# Swapping side chains on a nanobody against MacB

The target is the macrolide export ATP-binding/permease protein MacB.

Target sequence: MEHLIELKDVYKIYQMGDETVHALDGVSLTIDQGEFVAIVGSSGSGKSTAMNIIGCLDVPTTGTYHLGGIDVSTMDDDQQAEIRNKMLGFIFQQYNLIPKLSVLENVELPLLYAGLDAAERRERAMSSLSRVGLRDKCKNLPSQLSGGQQQRVSIARALAGNPSVILADEPTGALDSRTGREVLSFLQKLNREGDTVVLITHDNSIAVRAKRIVRLQDGRIIYDGDARDPRAVVQPEELLGDDESGFDGADAGEGAAV

Starting nanobody, numbered sequentially like the target: DVQLVESGGGLVQPGGSLRLSCAASGFTIRTYDMGWFRQAPGKEREFIGAIFSGGASGYYAVSEKGRFTISRDNSKNTLYLQMNSLRPEDTAVYYCAAARRPFYLFANTGEYDYWGQGTLVTVSS

This is the structural model for those sequences.
């Protein structure tokens, strides 16, 4: 079968005067249906650029990108918008809920673009709210919810359109540690139920909650493998005295067990 | 009863063009995701492209490189595949397909609920 996400020799190059910057510098990556992948990197690693390309917010400079078997490498703005609405569900650090709309109305938004009648839209939106445990809040406004509840509403909205891929960009960055762990546990549950989840983060303690880690540095993949492998994570404290010597088999499980 | 019937196949010379039609009955084509596939002898069924419910634009597998165009005429309840610059390797039985519910992988034949019987296209001198 074809891969759900297929990047092949992807470059993203910016021209800054006489200088070129390779934000992505030869990235090849496949993600299959049902995977849970964390794309990890520090500032300047290319993770935001990778997120934008995978999310159809931008196109590669060169190389190819297939999503669901569709060539999405060269799309205009209108095509990108249609693909995003049809195939992708986004979860952002800043929830992006519309304050004047109820919880239910926020979750229904992707379904308006799908051409469903009102009864079907409401049924699917209520089903998505049930999946995140917020069915009883359907008439509330976002301002009446905690940050964790607002993030769960944004998750329900992402699910309502039945996307091919759930993209979560720093989904716990606005949350306290306990509430953040609850959101991450829910993403793990969605993946166990068969959803494809791609998590973008700079934080190793979050990344290890995925099944697979893809680490970016200077626009290149430097690790792609099992999240439980010690080589998937390099702990910052162990880097301080050994920045130039290579990888450390960090005990991320014990150090990240919070 | 839902039915899809492809037509417009035939013999065409290399470099030629052909327009396939897929007439739908038993449902309104506008409200379904629609796809085109082909199957060459001895090969698996290959995805060509799709058009989304309510959408105006076709989306394509890489292999077609702008030679093929998918369109829909809602007034005739008919899906089209315009094929240009045909090559001998385009010889195949061409199928249209429809999905009643949203799905994840447009290239996956298992996602489509209804299929036509196919129309043969032969590209040969």
């Amino acid at each position: 079968m074809e891969h759900l996400i297929e990047l092949k020799d992807v470059y993203k190059i910016y021209q800054m005067g006489d200088e070129t910057v390779h934000a992505l510098d030869g990235v090849s990556l496949t993600i299959d249906q049902g995977e849970f992948v964390a794309i990890v990197g520090s500032s300047g690693s290319g993770k935001s650029t990778a997120m934008n390309i995978i999310g159809c917010l931008d196109v590669p400079t060169t190389g190819t990108y297939h999503l669901g078997g569709i060539d999405v490498s060269t799309m205009d703005d209108d095509q990108q918008a249609e693909i995003r609405n049809k195939m992708l569900g986004f979860i952002f650090q800043q929830y992006n809920l519309i304050p004047k709309l109820s919880v239910l109305e926020n979750v229904e938004l992707p379904l308006l673009y799908a051409g469903l009648d009102a009864a079907e839209r409401r049924e699917r939106a209520m089903s998505s709210l049930s999946r995140v445990g917020l069915r009883d809040k359907c008439k509330n406004l976002p301002s009446q919810l905690s940050g964790g509840q607002q993030q769960r509403v944004s998750i329900a909205r992402a699910l309502a359109g039945n996307p091919s891929v759930i993209l979560a960009d720093e989904p716990t960055g606005a949350l306290d540690s306990r509430t953040g762990r609850e959101v991450l546990s829910f993403l793990q549950k969605l993946n166990r139920e068969g959803d494809t989840v791609v998590l973008i983060t700079h934080d190793n303690s979050i990344a290890v909650r995925a099944k697979r880690i893809v680490r970016l540095q200077d626009g290149r993949i430097i690790y792609d493998g099992d999240a439980r492998d010690p080589r998937a994570v390099v702990q910052p404290e162990e880097l301080l005295g050994d920045d130039e010597s290579g990888f450390d088999g960090a005990d991320a499980g014990e150090g990240a067990a919070v | 009863d839902v039915q899809l019937v492809e037509s417009g196949g035939g013999l065409v010379q290399p470099g030629g063009s052909l327009r396939l039609s897929c007439a739908a009955s038993g449902f309104t084509i506008r409200t379904y995701d629609m796809g085109w596939f082909r199957q060459a002898p001895g090969k698996e069924r290959e995805f060509i492209g799709a058009i989304f419910s309510g959408g105006a634009s076709g989306y394509y597998a890489v292999s077609e490189k702008g030679r093929f165009t998918i369109s829909r005429d809602n007034s005739k309840n008919t899906l089209y595949l315009q094929m240009n610059s045909l090559r001998p390797e385009d010889t195949a039985v061409y199928y249209c397909a429809a999905a009643r519910r949203p799905f994840y992988l447009f290239a996956n034949t298992g996602e489509y609920d209804y299929w036509g019987q196919g129309t043969l296209v032969t590209v040969s001198s």

Every structure and effect here comes from comparing computer predictions of the complex, and none is measured.

## The CDR2 ring and the CDR3 loop

What does F52W+F103I do, given that the binder's F52 rests against target I70, E82, I83 and K86, while its F103 grazes target S164? Predicted affinity falls far below that of the starting parent sequence, and the variant has no reliable placement. Tryptophan may be too large for position 52, though either swap could be responsible.

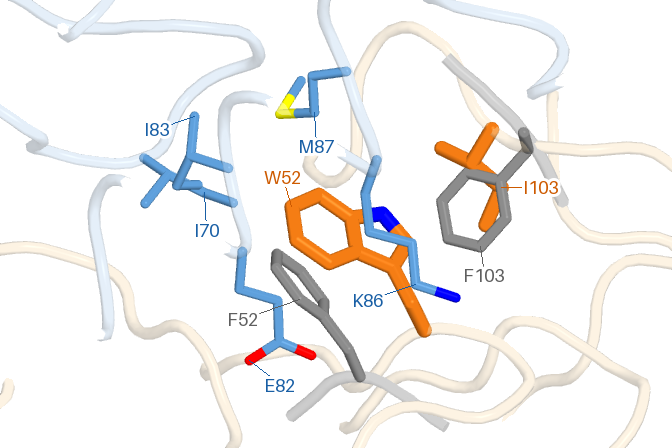
F52W+F103I near target I70, E82, I83, K86 and M87, with old side chains gray, new ones orange and target residues blue. Dashes in these pictures mark polar contacts in a single prediction; the description keeps to bonds found in a majority of the models.

How does A107Y fare, where the alanine touches target E2 and forms a backbone hydrogen bond with target G68? This variant is predicted to bind worse. Its position on the target is uncertain, but a bulky ring could plausibly crowd the backbone pairing.

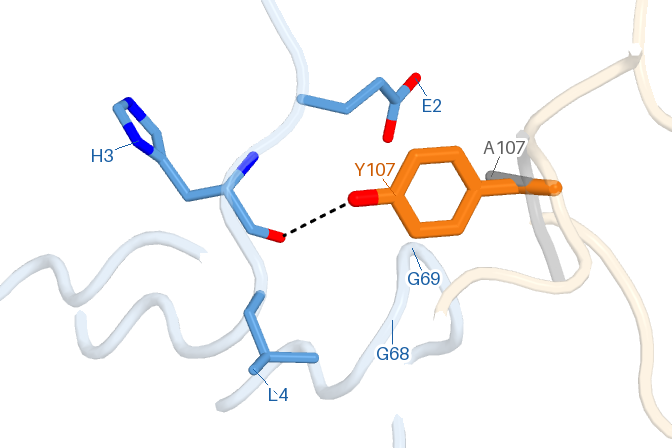
A107Y beside target E2, H3, L4, G68 and G69.

What about L105G, which removes a side chain that leans on target L4? Predicted affinity is lower, with no dependable arrangement of the complex. Glycine gives up nonpolar surface and may also loosen CDR3.

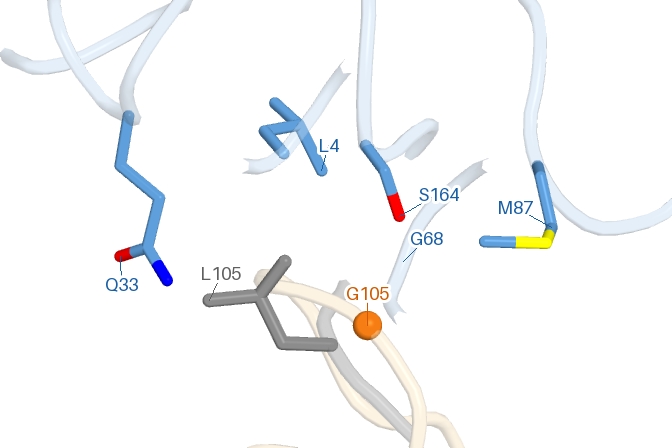
L105G with target L4, Q33, G68, M87 and S164.

What happens when F52D puts an acid in place of the ring against target I70, E82, I83 and K86? The swap is predicted to diminish binding sharply. No convincing complex emerges, probably because aspartate covers the isoleucines poorly and brings a negative charge near E82.

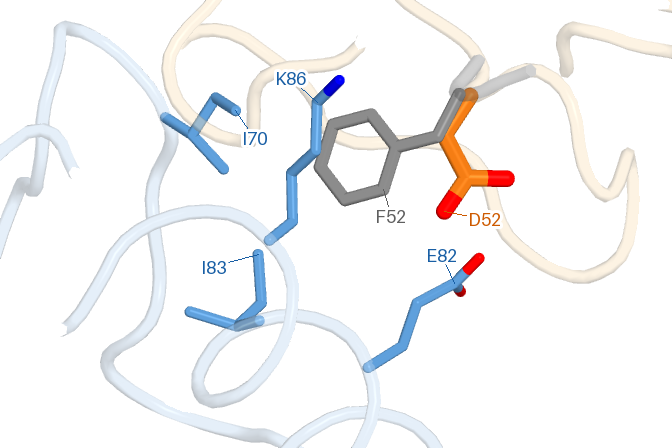
F52D laid onto the parent's pose, with target I70, E82, I83 and K86.

How does F106Y+N108S compare? The binder's F106 pairs its backbone with target G68 and touches I70, K86 and M87, while its N108 has no steady partner. Predicted affinity rises, and this variant becomes the parent sequence.

Y106 keeps those contacts except K86, S108 stays free, and the binder's S63 gains a hydrogen bond to target D71. Tyrosine seems to preserve the ring's fit, but neither swap can take the credit alone.

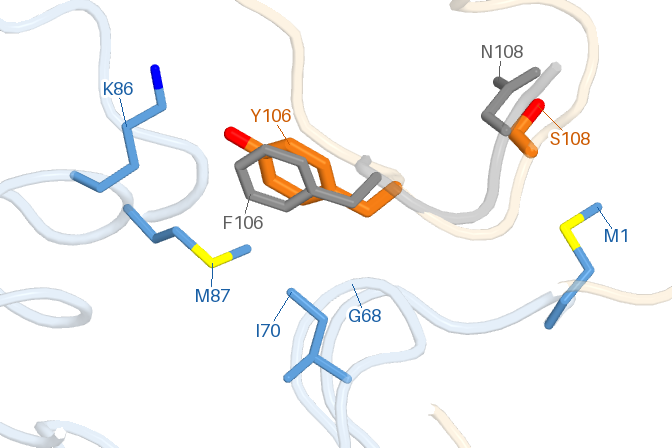
F106Y+N108S with target M1, G68, I70, K86 and M87.

What comes of F103A, which trims a ring that only brushes target S164? It is predicted to boost binding and is carried forward. Alanine brushes S164 too, and the binder's L105 loses contact with target L4, so the contacts do not explain the gain. Perhaps the loop settles more easily without the ring.

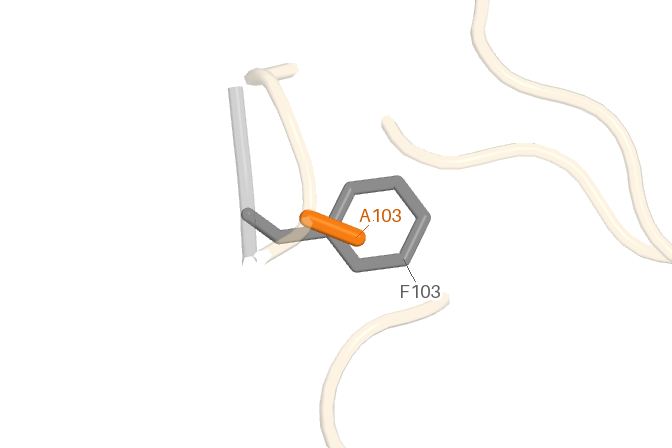
F103A, with no target residue close enough to draw.

Does ring size matter in Y106W, where tyrosine lies against target I70 and M87 and shares a backbone bond with G68? The variant is expected to be a much weaker binder. Tryptophan keeps the same partners, and the binder's L105 even regains target L4, leaving no obvious cause. The larger ring may fit only with strain.

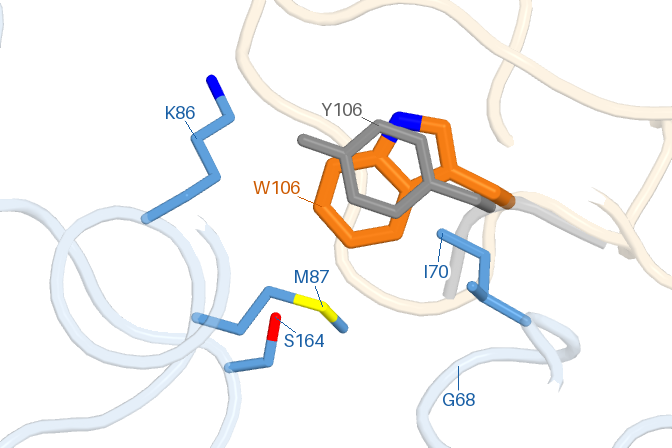
Y106W among target G68, I70, K86, M87 and S164.

## Charged and polar contacts across the loops

What follows from D33E+S57N, when the binder's D33 forms a salt bridge with target K86 and its S57 skims target E82? Predicted affinity is about the same, so the parent sequence stays. The nanobody sits differently: E33 has no steady partner, while N57 touches target L112 and hydrogen-bonds to its backbone. The new contact may offset the lost bridge.

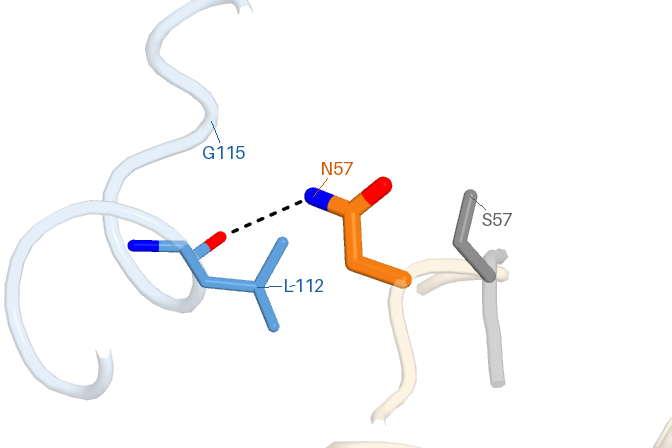
S57N near target L112 and G115, with the old binder laid onto the new pose.

And Y104K+A107S? The binder's Y104 lies along target Q33, N162, P163 and S164, with a backbone hydrogen bond to S164, and its A107 meets target E2 and G68. Predicted affinity is higher, and both swaps join the parent sequence.

K104 lets go of Q33, keeps the rest and adds a salt bridge to target D195. S107 retains the G68 backbone bond but loses E2, and the binder's L105 returns to target L4. Lysine's long stem can stand in for a ring while its tip reaches an acid, a plausible source of the gain, although the swaps are not tested separately.

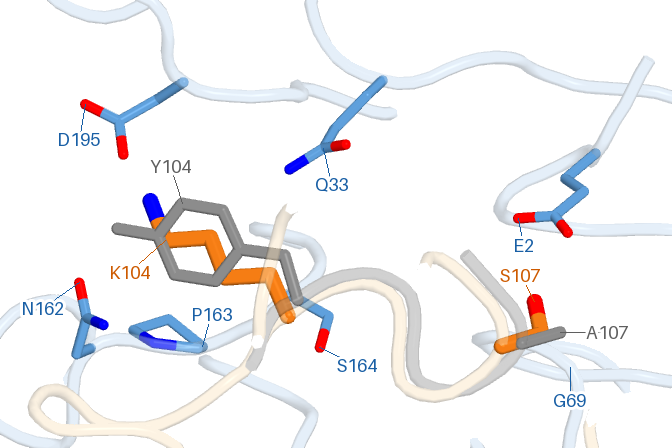
Y104K+A107S with target E2, Q33, G69, N162, P163, S164 and D195.

What does a positive charge do in T31R, where threonine lightly touches target G115? Predicted binding is essentially unchanged, and the swap is not kept. R31 forms a salt bridge with target E120, but the cost of ordering a flexible side chain and shedding water may cancel the benefit.

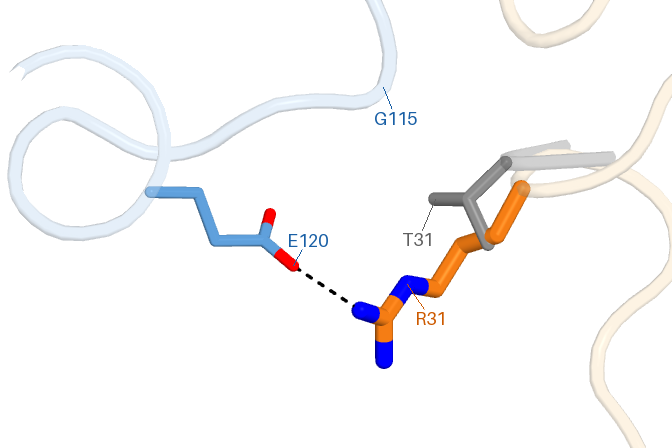
T31R with target G115 and E120.

## The rim of the interface

How does G54W+S107R fare, replacing a glycine that grazes target A114 and a serine whose backbone pairs with target G68? Predicted affinity falls. W54 only skims target Y113 and G115, while R107 trades the G68 bond for a salt bridge to target E2 and hydrogen bonds to the E2 and H3 backbone.

The nanobody shifts and gains further salt bridges, but its F47 loses target G69 and its F52 loses target I70 and M87. The added polar contacts apparently fail to repay the disturbed packing.

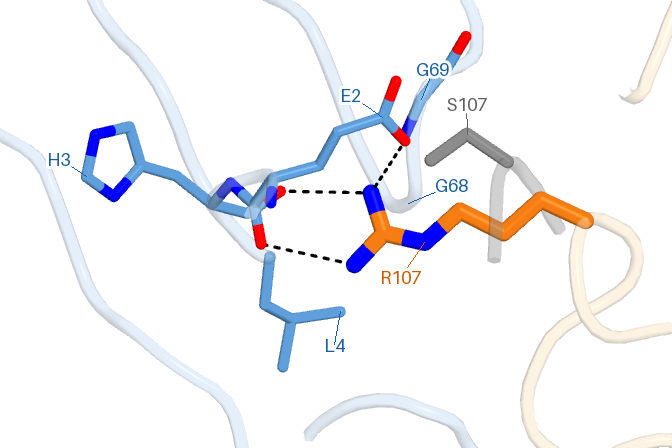
S107R beside target E2, H3, L4, G68 and G69.

Does S108Q make a difference, given that the serine hardly reaches target E2? Predicted affinity holds level, and the parent sequence stands. Glutamine makes only a glancing contact with target Q33, suggesting that this position contributes little directly.

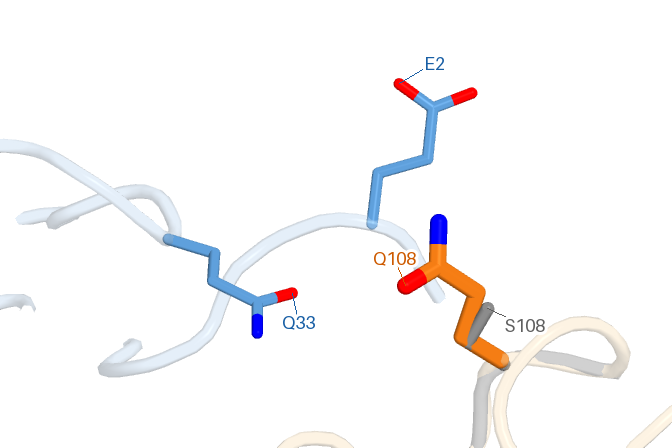
S108Q with target E2 and Q33.

What if G54F+A103Y adds rings where small residues brush target A114 and S164, respectively? This variant is predicted to bind worse. F54 settles against target G115 and L116, while Y103 still only brushes S164. The binder's S53 gains a backbone hydrogen bond to target K86, but its D33 loses the salt bridge there. That loss may matter, as may the return of a ring to position 103.

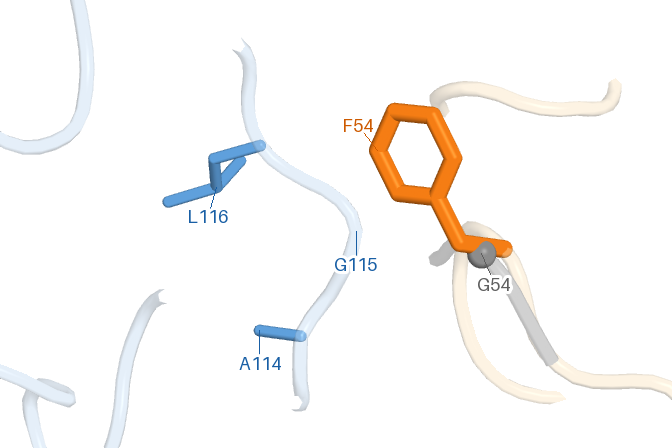
G54F beside target A114, G115 and L116.

## Along CDR2

What is the effect of Y59H, where tyrosine spans target I70, M75, Q79, E82 and I83 and hydrogen-bonds to E82? Predicted affinity is similar, and tyrosine stays. Histidine keeps the hydrogen bond and the contacts with I70, M75 and I83, so a smaller polar ring seems able to do the same job.

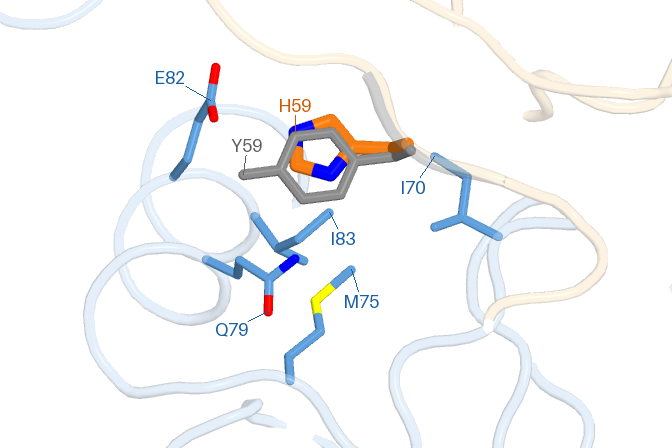
Y59H against target I70, M75, Q79, E82 and I83.

How about G54Y+S108K, at positions in faint contact with target A114 and E2, respectively? The variant is expected to bind about as well as the parent sequence and is set aside. Y54 rests on target L116, K108 skims target E2 and Q33, and the binder's L105 picks up Q33. A ring at 54 thus appears tolerable, hinting that the companion swaps contributed to the earlier losses.

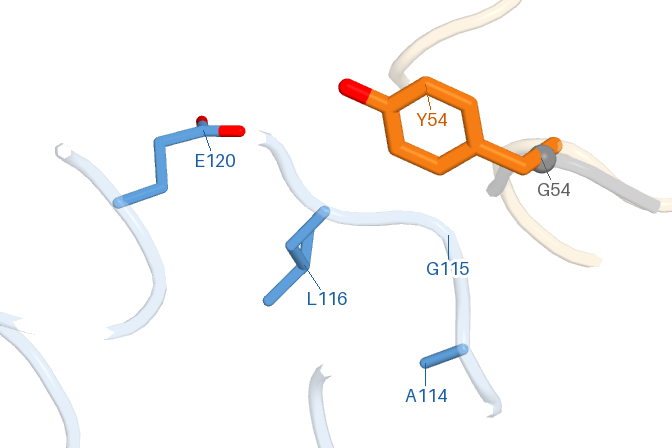
G54Y with target A114, G115, L116 and E120.

What happens with Y59S, which keeps a hydroxyl but removes the ring lying across target I70, M75, Q79, E82 and I83? Predicted affinity is far lower. S59 makes no lasting contact, and the binder's A61 loses its backbone hydrogen bond to target H66. Serine is probably too short to cover the patch that both tyrosine and histidine reach.

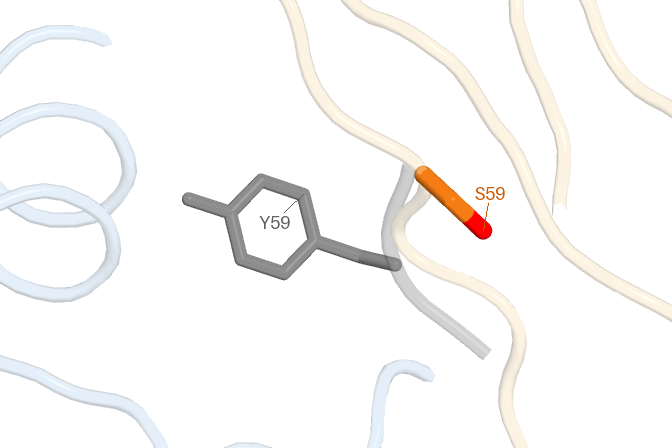
Y59S with the old binder laid onto the new pose and no target residue close enough to draw.

## What MacB wants from a binder

The best design carries F103A+Y104K+F106Y+A107S+N108S and is predicted to bind far better than the start.

Its sequence: DVQLVESGGGLVQPGGSLRLSCAASGFTIRTYDMGWFRQAPGKEREFIGAIFSGGASGYYAVSEKGRFTISRDNSKNTLYLQMNSLRPEDTAVYYCAAARRPAKLYSSTGEYDYWGQGTLVTVSS

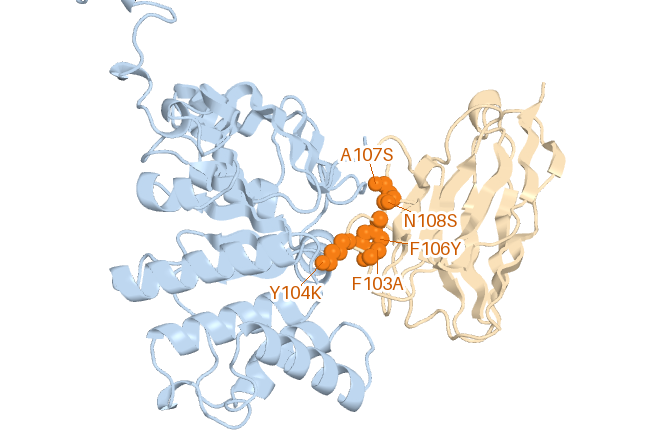
The whole final complex, with the target pale blue, the binder pale orange and side chains that differ from the start as orange spheres.

The predictions favor aromatic rings at binder positions 52, 59 and 106, covering the target's nonpolar patch of I70, M75, I83 and M87. Phenylalanine suits 52, tyrosine or histidine suits 59 and bonds to target E82, and tyrosine suits 106. Around them, the favored design has small residues at 103 and 107, leucine at 105, backbone bonds from 106 and 107 to target G68, and salt bridges from D33 to target K86 and from K104 to target D195.

The predictions argue against aspartate at 52, serine at 59, glycine at 105, tryptophan at 106 and bulk at 107. Larger side chains at rim positions 31, 54 and 108 bring no predicted gain in these variants, so preserving the central packing appears to matter more than adding contacts at its edge.